Designing an antibody Fv against a Bacillota integron-associated protein

The starting design is an antibody Fv of 231 residues, and modelling gives it no well-defined way of sitting on its target. That target is an integron-associated effector binding protein domain-containing protein from Bacillota, possibly shown here as just one domain. All structures and outcomes below are computed rather than measured, so read every effect on binding as a prediction.

Target sequence: MINAHNIRFVQIPAMTVASIQCISTSPERDSLKAVIDFMGDIKLDNKISLIRHFGYVPQFDKCGNADIDIFERLIAIPENIEISEPFVKKIFPGGLYAACTVPIGFFDRVSKLKDIICAMPNYELVDNGQFDVIEEYLNPWNFSSYCIKQFFTDTQIDILVKVRKLYYII

Starting design: VH: QVQLQESGPGLVKPSETLSLTCSVSGGSISGQVWTWIRQPPGKGLEWVGYIFDSGSANYNPSLKSRITISVAPSKNHFSLELTSMTAADTAVYYCARSDSDTFQALAYWGQGTLVTVSS VL: DIVMTQSPVSLPVTPGEPASISCNSSQSLKQRKWPDFLDWYLQKPGQSPKLMIYLVSDRAFGVPDRFSGSGSGTDFTLKISRVEAEDVGVYYCMQSLQVPETFGPGTRVDIK

Predicted structure:
């Protein structure tokens, strides 16, 4: 359960990421398949233990089709690696984040996390642009042998929101 | 092209250990979920457990103290050991696996092997 | 554990007529924006089960388009628009969302 005692505050560095945005009826599934294929193509298997994987819902104008949704995944990569369509390079925004670890499928708690932070006197939420609420998937794996079922059944997630620490009497 | 074949004893004495092997041809074990299913005669299907390529496994809680599932990717085999067999364990045992195109669904099945526990 | 139920238990059919099989789960199979994790298998007499439909409505390779699946959450349906003699057997639904993974008890389809 999310409460003030389960929230960590972590400094996350800015990092180069390969980004894939999927717009479909099942964008979380489709983007994950794309990531798995990407990891097999770029052959990072000898350095895979350092790969970070994030997901979030970017802003998207739905023209009244309730069955169509959007999801974007971010994979940390070395700065100098070449990538190709459909992936694009982006920078993950560095800074201080409030983090709470939950099992996959536990996403209904996002509004509760923000409410708890807003009640804290020593922290405030920061506008992080399109990166409002970010999920980090906490399974360091060898993607060349990874399957979608294992991702879904075994993954734990940090829910991340960007914050600023407040200091009084300075 | 992927084909699965169960092998092992068809008759097991009570209290002994069942050992089954599933041989895989026409493909590698990489990136798949390797599953055991059983069907008592005249009854429905029961999930026994599965193993990922990594060696991480999940077992039916009703059997978990007696089950070991193993995978040997370099030999294209995976196996089931079930200890302390009783008459209730008499069943046709199937090996099965998922396919990346069918996600979690079991796209490939072996022919099944009947295991009888004689009292 | 997620308990799967099916109705009817037995379904006598006339070739050329439609058929419908219901599957119900004791808990929702919905996982946020993922497809529901509900599959359908056919076990013909004397054979191993064969995957027919996965993720509620996607037909497996080689499955004729007279087979269709629908539903969401806890209620799912397999339909055969025009039954053929080779469709005889026991149909099982299965959930793969939660360990232990579980099958429905089966629906026997026989020619009347």

The prefixes H: and L: mark the binder's heavy and light chains, and residues without a prefix belong to the target. Numbering is sequential along each chain and follows no antibody scheme. Each mutant is built on the running best and compared with it.

1. The mutant combines H:G31K in CDR-H1, H:D53V in CDR-H2 and L:F37L in CDR-L1. Its predicted binding trails that of the starting design. The swaps add a positive charge, remove a negative one and shrink an aromatic side chain. Neither design settles on the target, so there are no contacts to explain the loss.

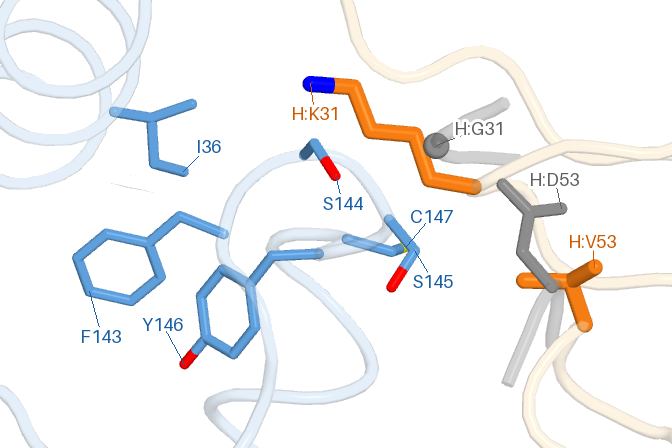
H:G31K and H:D53V with target I36 and F143 to C147; in all close-ups the old side chain is gray, the new one orange and the target's residues blue. These views use one predicted model apiece and draw its polar contacts as dashes; the text follows the consensus of the predictions, so the two can differ.

2. For L:K33F, in CDR-L1, the predicted affinity goes down. A flexible, charged side chain gives way to an aromatic ring, which generally needs a surface to lie against. The placement of the Fv remains uncertain, and we cannot say what this ring meets.

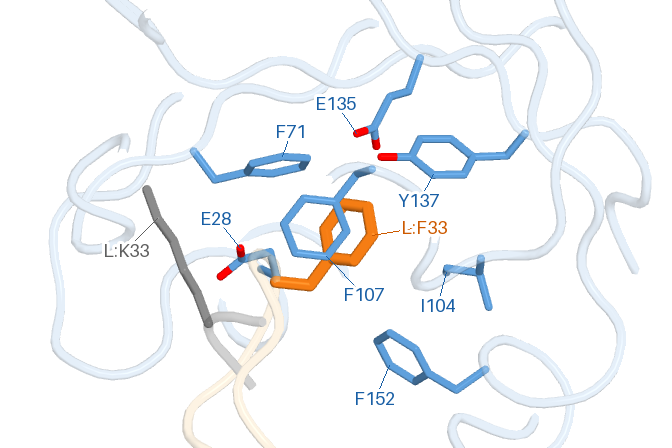
L:K33F with target residues including E28, F71, F107 and E135.

3. In terms of modelled binding, H:V33L in CDR-H1 is a step backward. Leucine keeps the position hydrophobic but is longer and branches farther from the backbone. Without a reliable complex, the cause stays open.

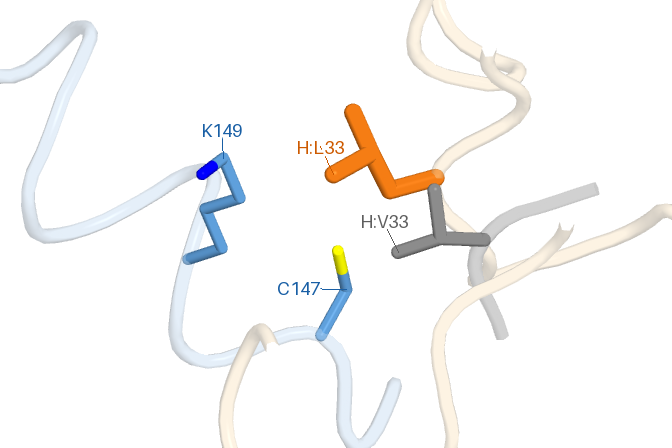
H:V33L with target C147 and K149.

4. Against the target, H:S30N in CDR-H1 with H:S56P in CDR-H2 makes for a worse predicted binder. The asparagine is still polar, while the proline removes a hydroxyl and restricts the backbone. No definite binding mode emerges, and the two effects cannot be separated.

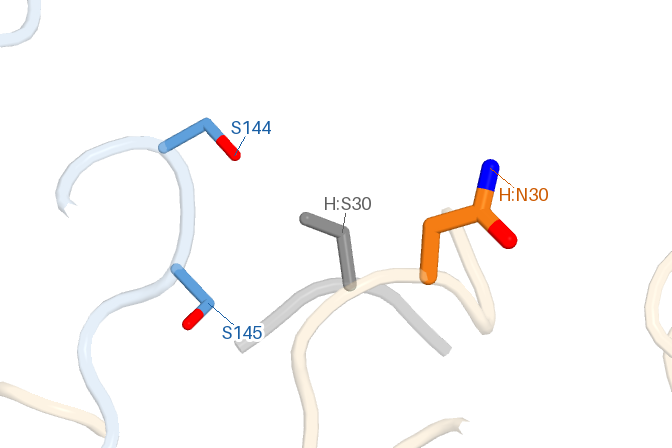
H:S30N with target S144 and S145.

5. The mutant carrying H:S30V and H:V33P in CDR-H1 and L:F37I in CDR-L1 shows reduced computed binding. It loses a hydroxyl, a backbone NH and an aromatic ring. The Fv again has no settled position from which to judge these changes.

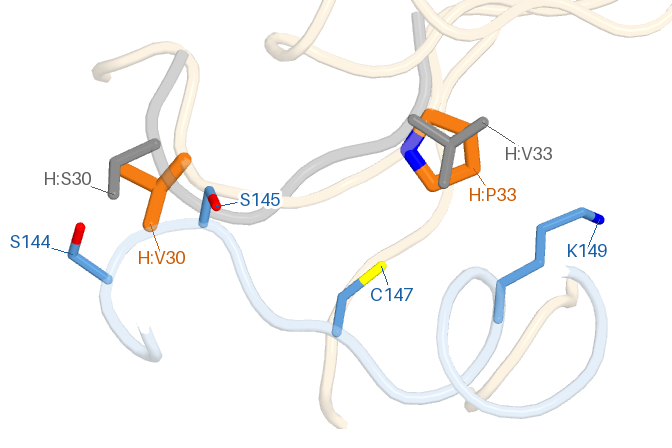
H:V33P and H:S30V with target S144, S145, C147 and K149.

6. With H:F103W in CDR-H3 and L:L97H in CDR-L3, predicted binding falls short of the running best. One swap enlarges a ring, and the other turns an aliphatic side chain polar. The models are too uncertain to show which matters.

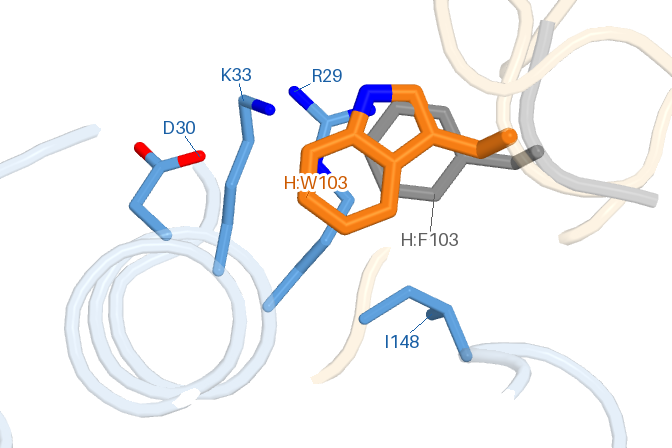
H:F103W with target R29, D30, K33 and I148.

7. For L:R32E, in CDR-L1, the expected affinity drops. A charge reversal would be costly opposite an acidic surface, but these models establish no partner for either side chain. The starting design is still the running best.

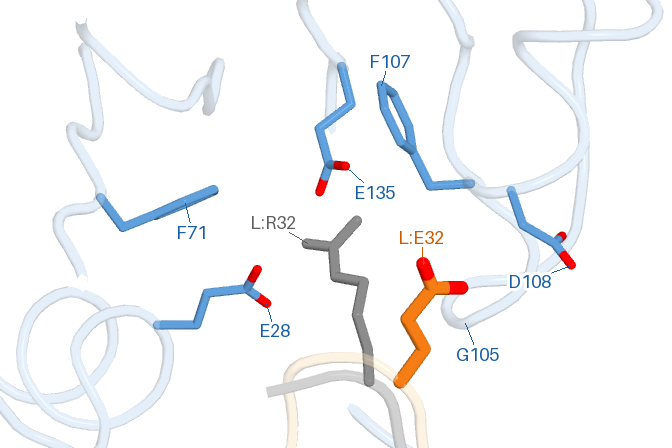
L:R32E with target residues including E28, F107, D108 and E135.

8. In terms of predicted binding, H:A105P in CDR-H3 with L:Q31Y in CDR-L1 is an improvement. The Fv now takes up a well-defined position. L:Y31 lies against I104, G105 and F107 in a target loop and F152 in a helix, a largely nonpolar patch that plausibly suits a ring better than a glutamine amide. H:P105 makes no consistent contact, though it may help by stiffening its loop. The swaps arrive together, so they share the credit, and both are carried forward.

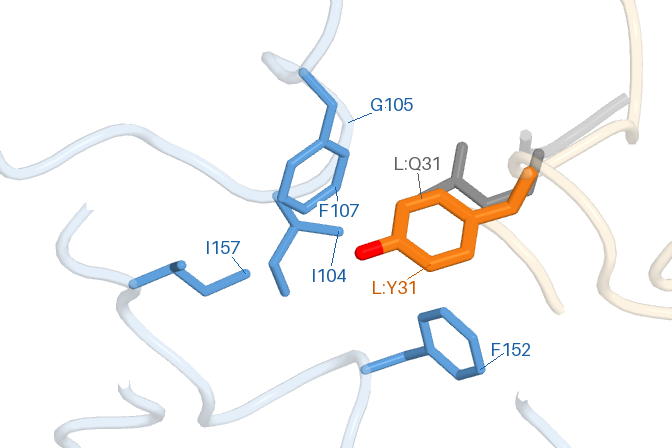
L:Q31Y with target I104, G105, F107, F152 and I157.

9. Pairing L:L55P in CDR-L2 with L:E101R in CDR-L3 makes for a far worse predicted binder. In the running best, L:L55 only grazes R29, while L:E101 forms a salt bridge with K149. The mutant loses its defined placement. Setting an arginine opposite a lysine is a likely cause, since attraction becomes repulsion, but the proline could also distort CDR-L2.

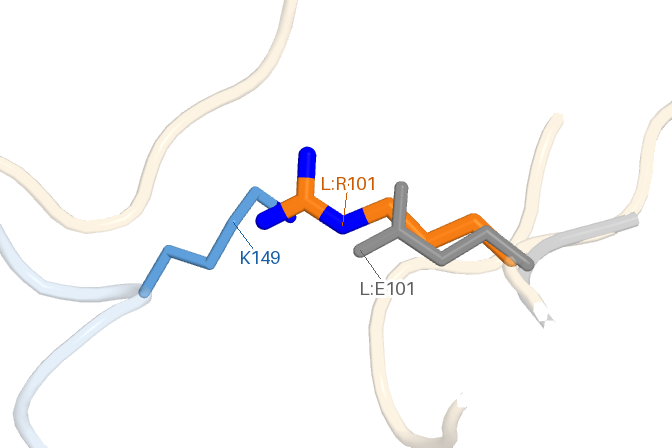
L:E101R with target K149, the mutant superimposed on the earlier design's pose.

10. Made on the present running best, L:K33F shows improved predicted binding. The lysine lay against P27 and formed a salt bridge with D69. The phenylalanine gives up that bridge but packs against P27, E28 and D69, and its backbone hydrogen-bonds to E28, including to that residue's main chain. Elsewhere, H:S54 gains a hydrogen bond to Q150 and H:F103 loses touch with I36. The closer fit seems to outweigh the lost charge pair, and the swap is kept. The same swap lost in mutant 2, which suggests that it pays only once the loop is positioned on the target.

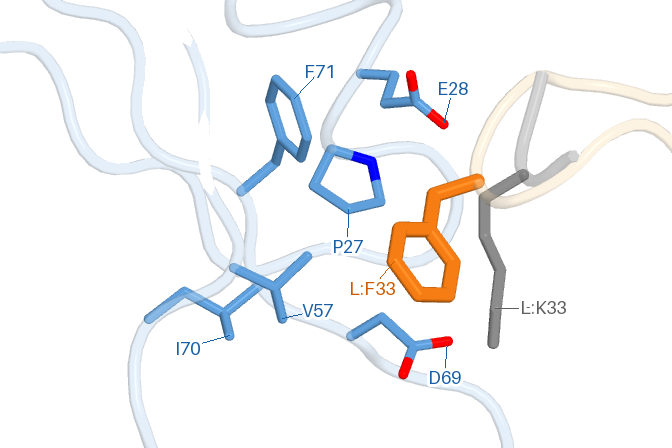
L:K33F with target P27, E28, V57, D69, I70 and F71.

11. Modelled binding by the mutant with H:N58Y in CDR-H2 and L:E101D in CDR-L3 trails that of the running best. Where the asparagine had no lasting contact, H:Y58 rests on T153 and hydrogen-bonds to D154. The shorter acid at L:101 retains the salt bridge with K149. Both changes look reasonable locally, but L:Y31 loses its packing against F107. That may contribute, although the contacts do not fully explain the result. The pair is set aside.

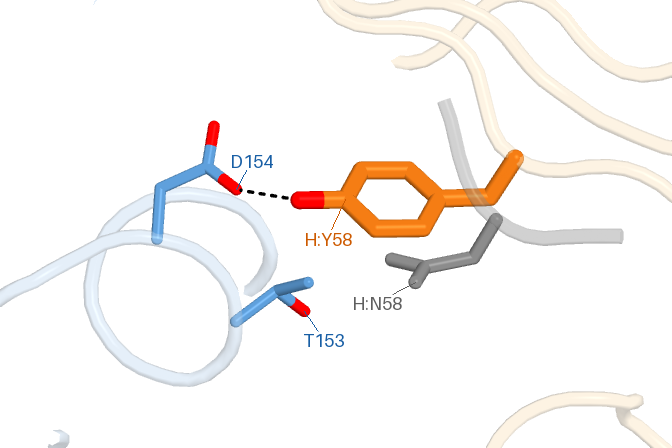
H:N58Y with target T153 and D154.

12. For L:R32F, the predicted affinity falls sharply. The arginine packs against E28 and F107 and forms salt bridges with both E28, in a helix, and E135, in a strand. With phenylalanine, the Fv no longer docks in a definite way. A ring can offer packing but cannot pair with those acids, so the positive charge is probably essential here. That reading also fits the loss with L:R32E.

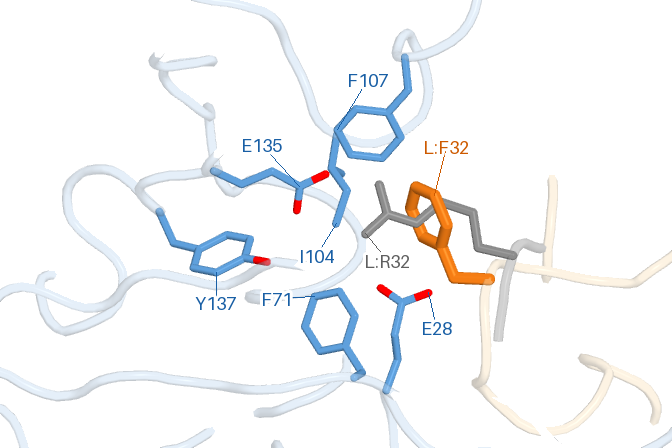
L:R32F with target residues including E28, F107 and E135, the mutant superimposed on the earlier design's pose.

13. In terms of computed binding, H:S54T in CDR-H2 with L:Y31Q in CDR-L1 is a large step backward. Beforehand, H:S54 hydrogen-bonds to Q150, while L:Y31 covers I104, G105, F107 and F152 and hydrogen-bonds to the G105 backbone. Afterward, no reliable complex remains. Threonine keeps a hydroxyl, whereas glutamine removes the ring whose arrival coincided with a settled interface. The tyrosine is therefore the likelier explanation, though crowding by the threonine methyl is not excluded.

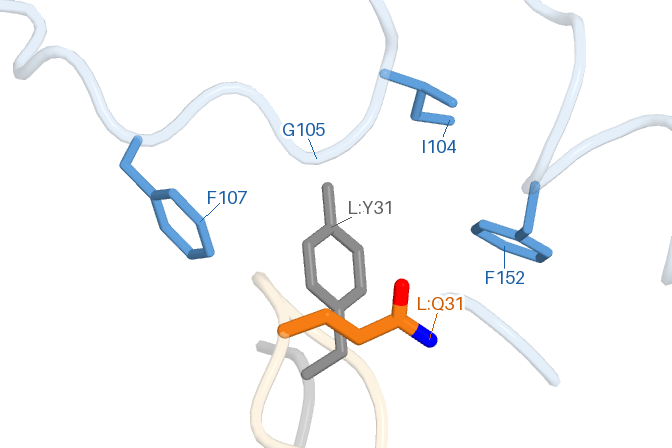
L:Y31Q with target I104, G105, F107 and F152.

14. Together, H:N58Y in CDR-H2, H:F103G in CDR-H3 and L:S96F in CDR-L3 make for a better predicted binder. H:Y58 again reaches T153 and hydrogen-bonds to D154, where the asparagine had no regular partner. H:F103 had leaned on target K33 and I148, and the glycine merely brushes Y146. At L:96, a backbone hydrogen bond to K149 gives way to packing against that lysine. Meanwhile H:S54 trades its hydrogen bond to Q150 for one to D154 and touches W141, and H:Y50 loses its packing on K149. Removing a bulky ring may let the heavy chain settle differently, but no swap is isolated. All three are carried forward.

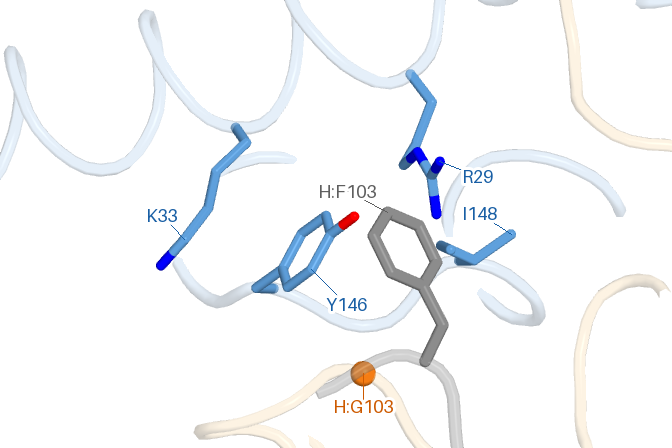
H:F103G with target R29, K33, Y146 and I148.

15. The single mutant L:E101D shows stronger predicted binding. Aspartate keeps the salt bridge with K149 using a side chain one methylene shorter, and the changes appear around it. H:V33 now meets C147, H:Y50 regains its packing on K149, and H:G103 forms a main-chain hydrogen bond with I148. In exchange, H:Y50 loses a hydrogen bond to T153 and L:F96 stops packing on K149. The shorter acid may draw this stretch of the target closer to the heavy chain, and it is kept. H:N58Y and L:E101D lost as a pair in mutant 11, so their value seems to depend on H:F103G, L:S96F or both.

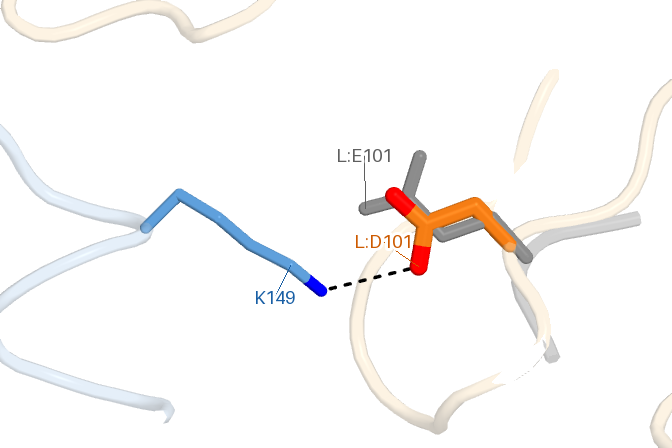
L:E101D with target K149.

16. With L:Y31L, L:R32S and L:P35A, all in CDR-L1, predicted binding falls far below that of the running best. The tyrosine had packed on G105 and F152, the arginine had touched F107 and bridged E28 and E135, and the proline had rested on S26 and R29. The mutant has no well-defined position on the target. Given mutant 12, losing the arginine could be enough, but the missing ring and a looser backbone may add to the damage.

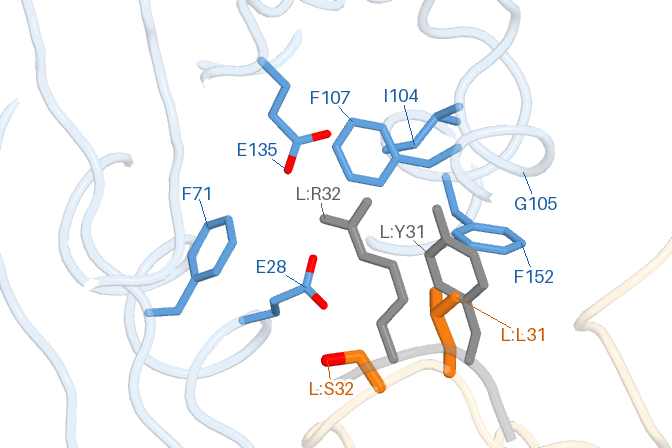
L:Y31L and L:R32S with target residues including E28, G105, F107, E135 and F152, the mutant superimposed on the earlier design's pose.

17. For H:D99M in CDR-H3 with L:F33N and L:P35W in CDR-L1, the expected affinity drops steeply. H:D99 had only a glancing contact with Y146. L:F33 had packed against P27, E28, V57 and D69 and hydrogen-bonded to E28 through its backbone, and L:P35 had sat against S26 and R29. Once more the defined placement is lost. Asparagine offers less packing surface, and tryptophan may not fit where a compact proline did. This points toward CDR-L1, although the methionine could also play a part.

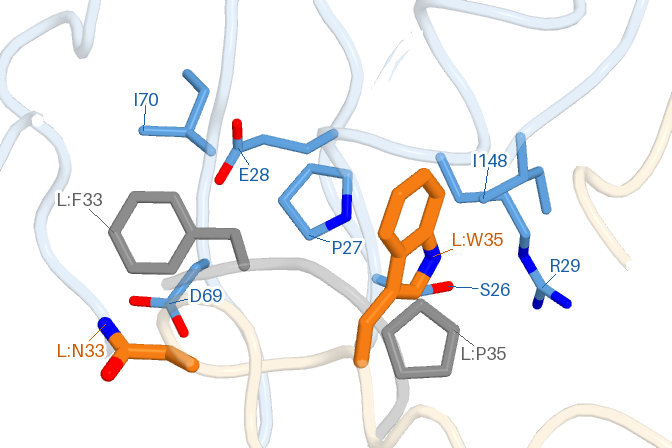
L:F33N and L:P35W with target residues including S26 to R29 and D69, the mutant superimposed on the earlier design's pose.

The best design overall is mutant 15, which carries H:N58Y, H:F103G, H:A105P, L:Q31Y, L:K33F, L:S96F and L:E101D. It is predicted to bind far better than the starting design, and its interface is modelled with confidence.

Final design: VH: QVQLQESGPGLVKPSETLSLTCSVSGGSISGQVWTWIRQPPGKGLEWVGYIFDSGSAYYNPSLKSRITISVAPSKNHFSLELTSMTAADTAVYYCARSDSDTGQPLAYWGQGTLVTVSS VL: DIVMTQSPVSLPVTPGEPASISCNSSQSLKYRFWPDFLDWYLQKPGQSPKLMIYLVSDRAFGVPDRFSGSGSGTDFTLKISRVEAEDVGVYYCMQFLQVPDTFGPGTRVDIK

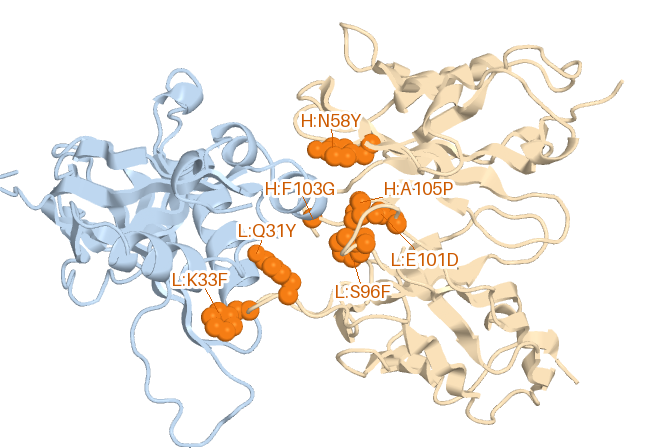
The whole final complex, with the target pale blue, the binder pale orange and the side chains that differ from the start as orange spheres.

The predictions favor a binder that grips the target's P27 to L32 region with CDR-L1. They favor a tyrosine at L:31 against G105 and F152, an arginine at L:32 between E28 and E135, and, once the loop is seated, a phenylalanine at L:33 against P27, V57 and D69. A compact proline at L:35 rests on S26 and R29. Among positions never varied, L:W34 hydrogen-bonds to E28 and packs against R29, L32, I148 and F151, while L:D58 forms a salt bridge with R29.

The other main contact area runs from C147 to D154. Here the models favor an acid at L:101 for K149, preferably aspartate in the final setting. H:Y50, H:F52 and H:P105 pack around that lysine, and the backbone of L:F96 hydrogen-bonds to it. The serines H:S54 and H:S56 hydrogen-bond to D154, H:Y58 lies on T153, and L:F37 and L:L97 meet F152. A glycine at H:103 bonds to the I148 main chain, though its benefit is seen only alongside other swaps.

The clearest thing to avoid, according to the predictions, is losing the positive charge at L:32. Combined mutants also warn against a positive charge facing K149, removing the rings at L:31 or L:33, and replacing the proline at L:35. Swaps such as L:K33F and L:E101D fare differently as their surroundings change, so they are best judged within the interface they will join.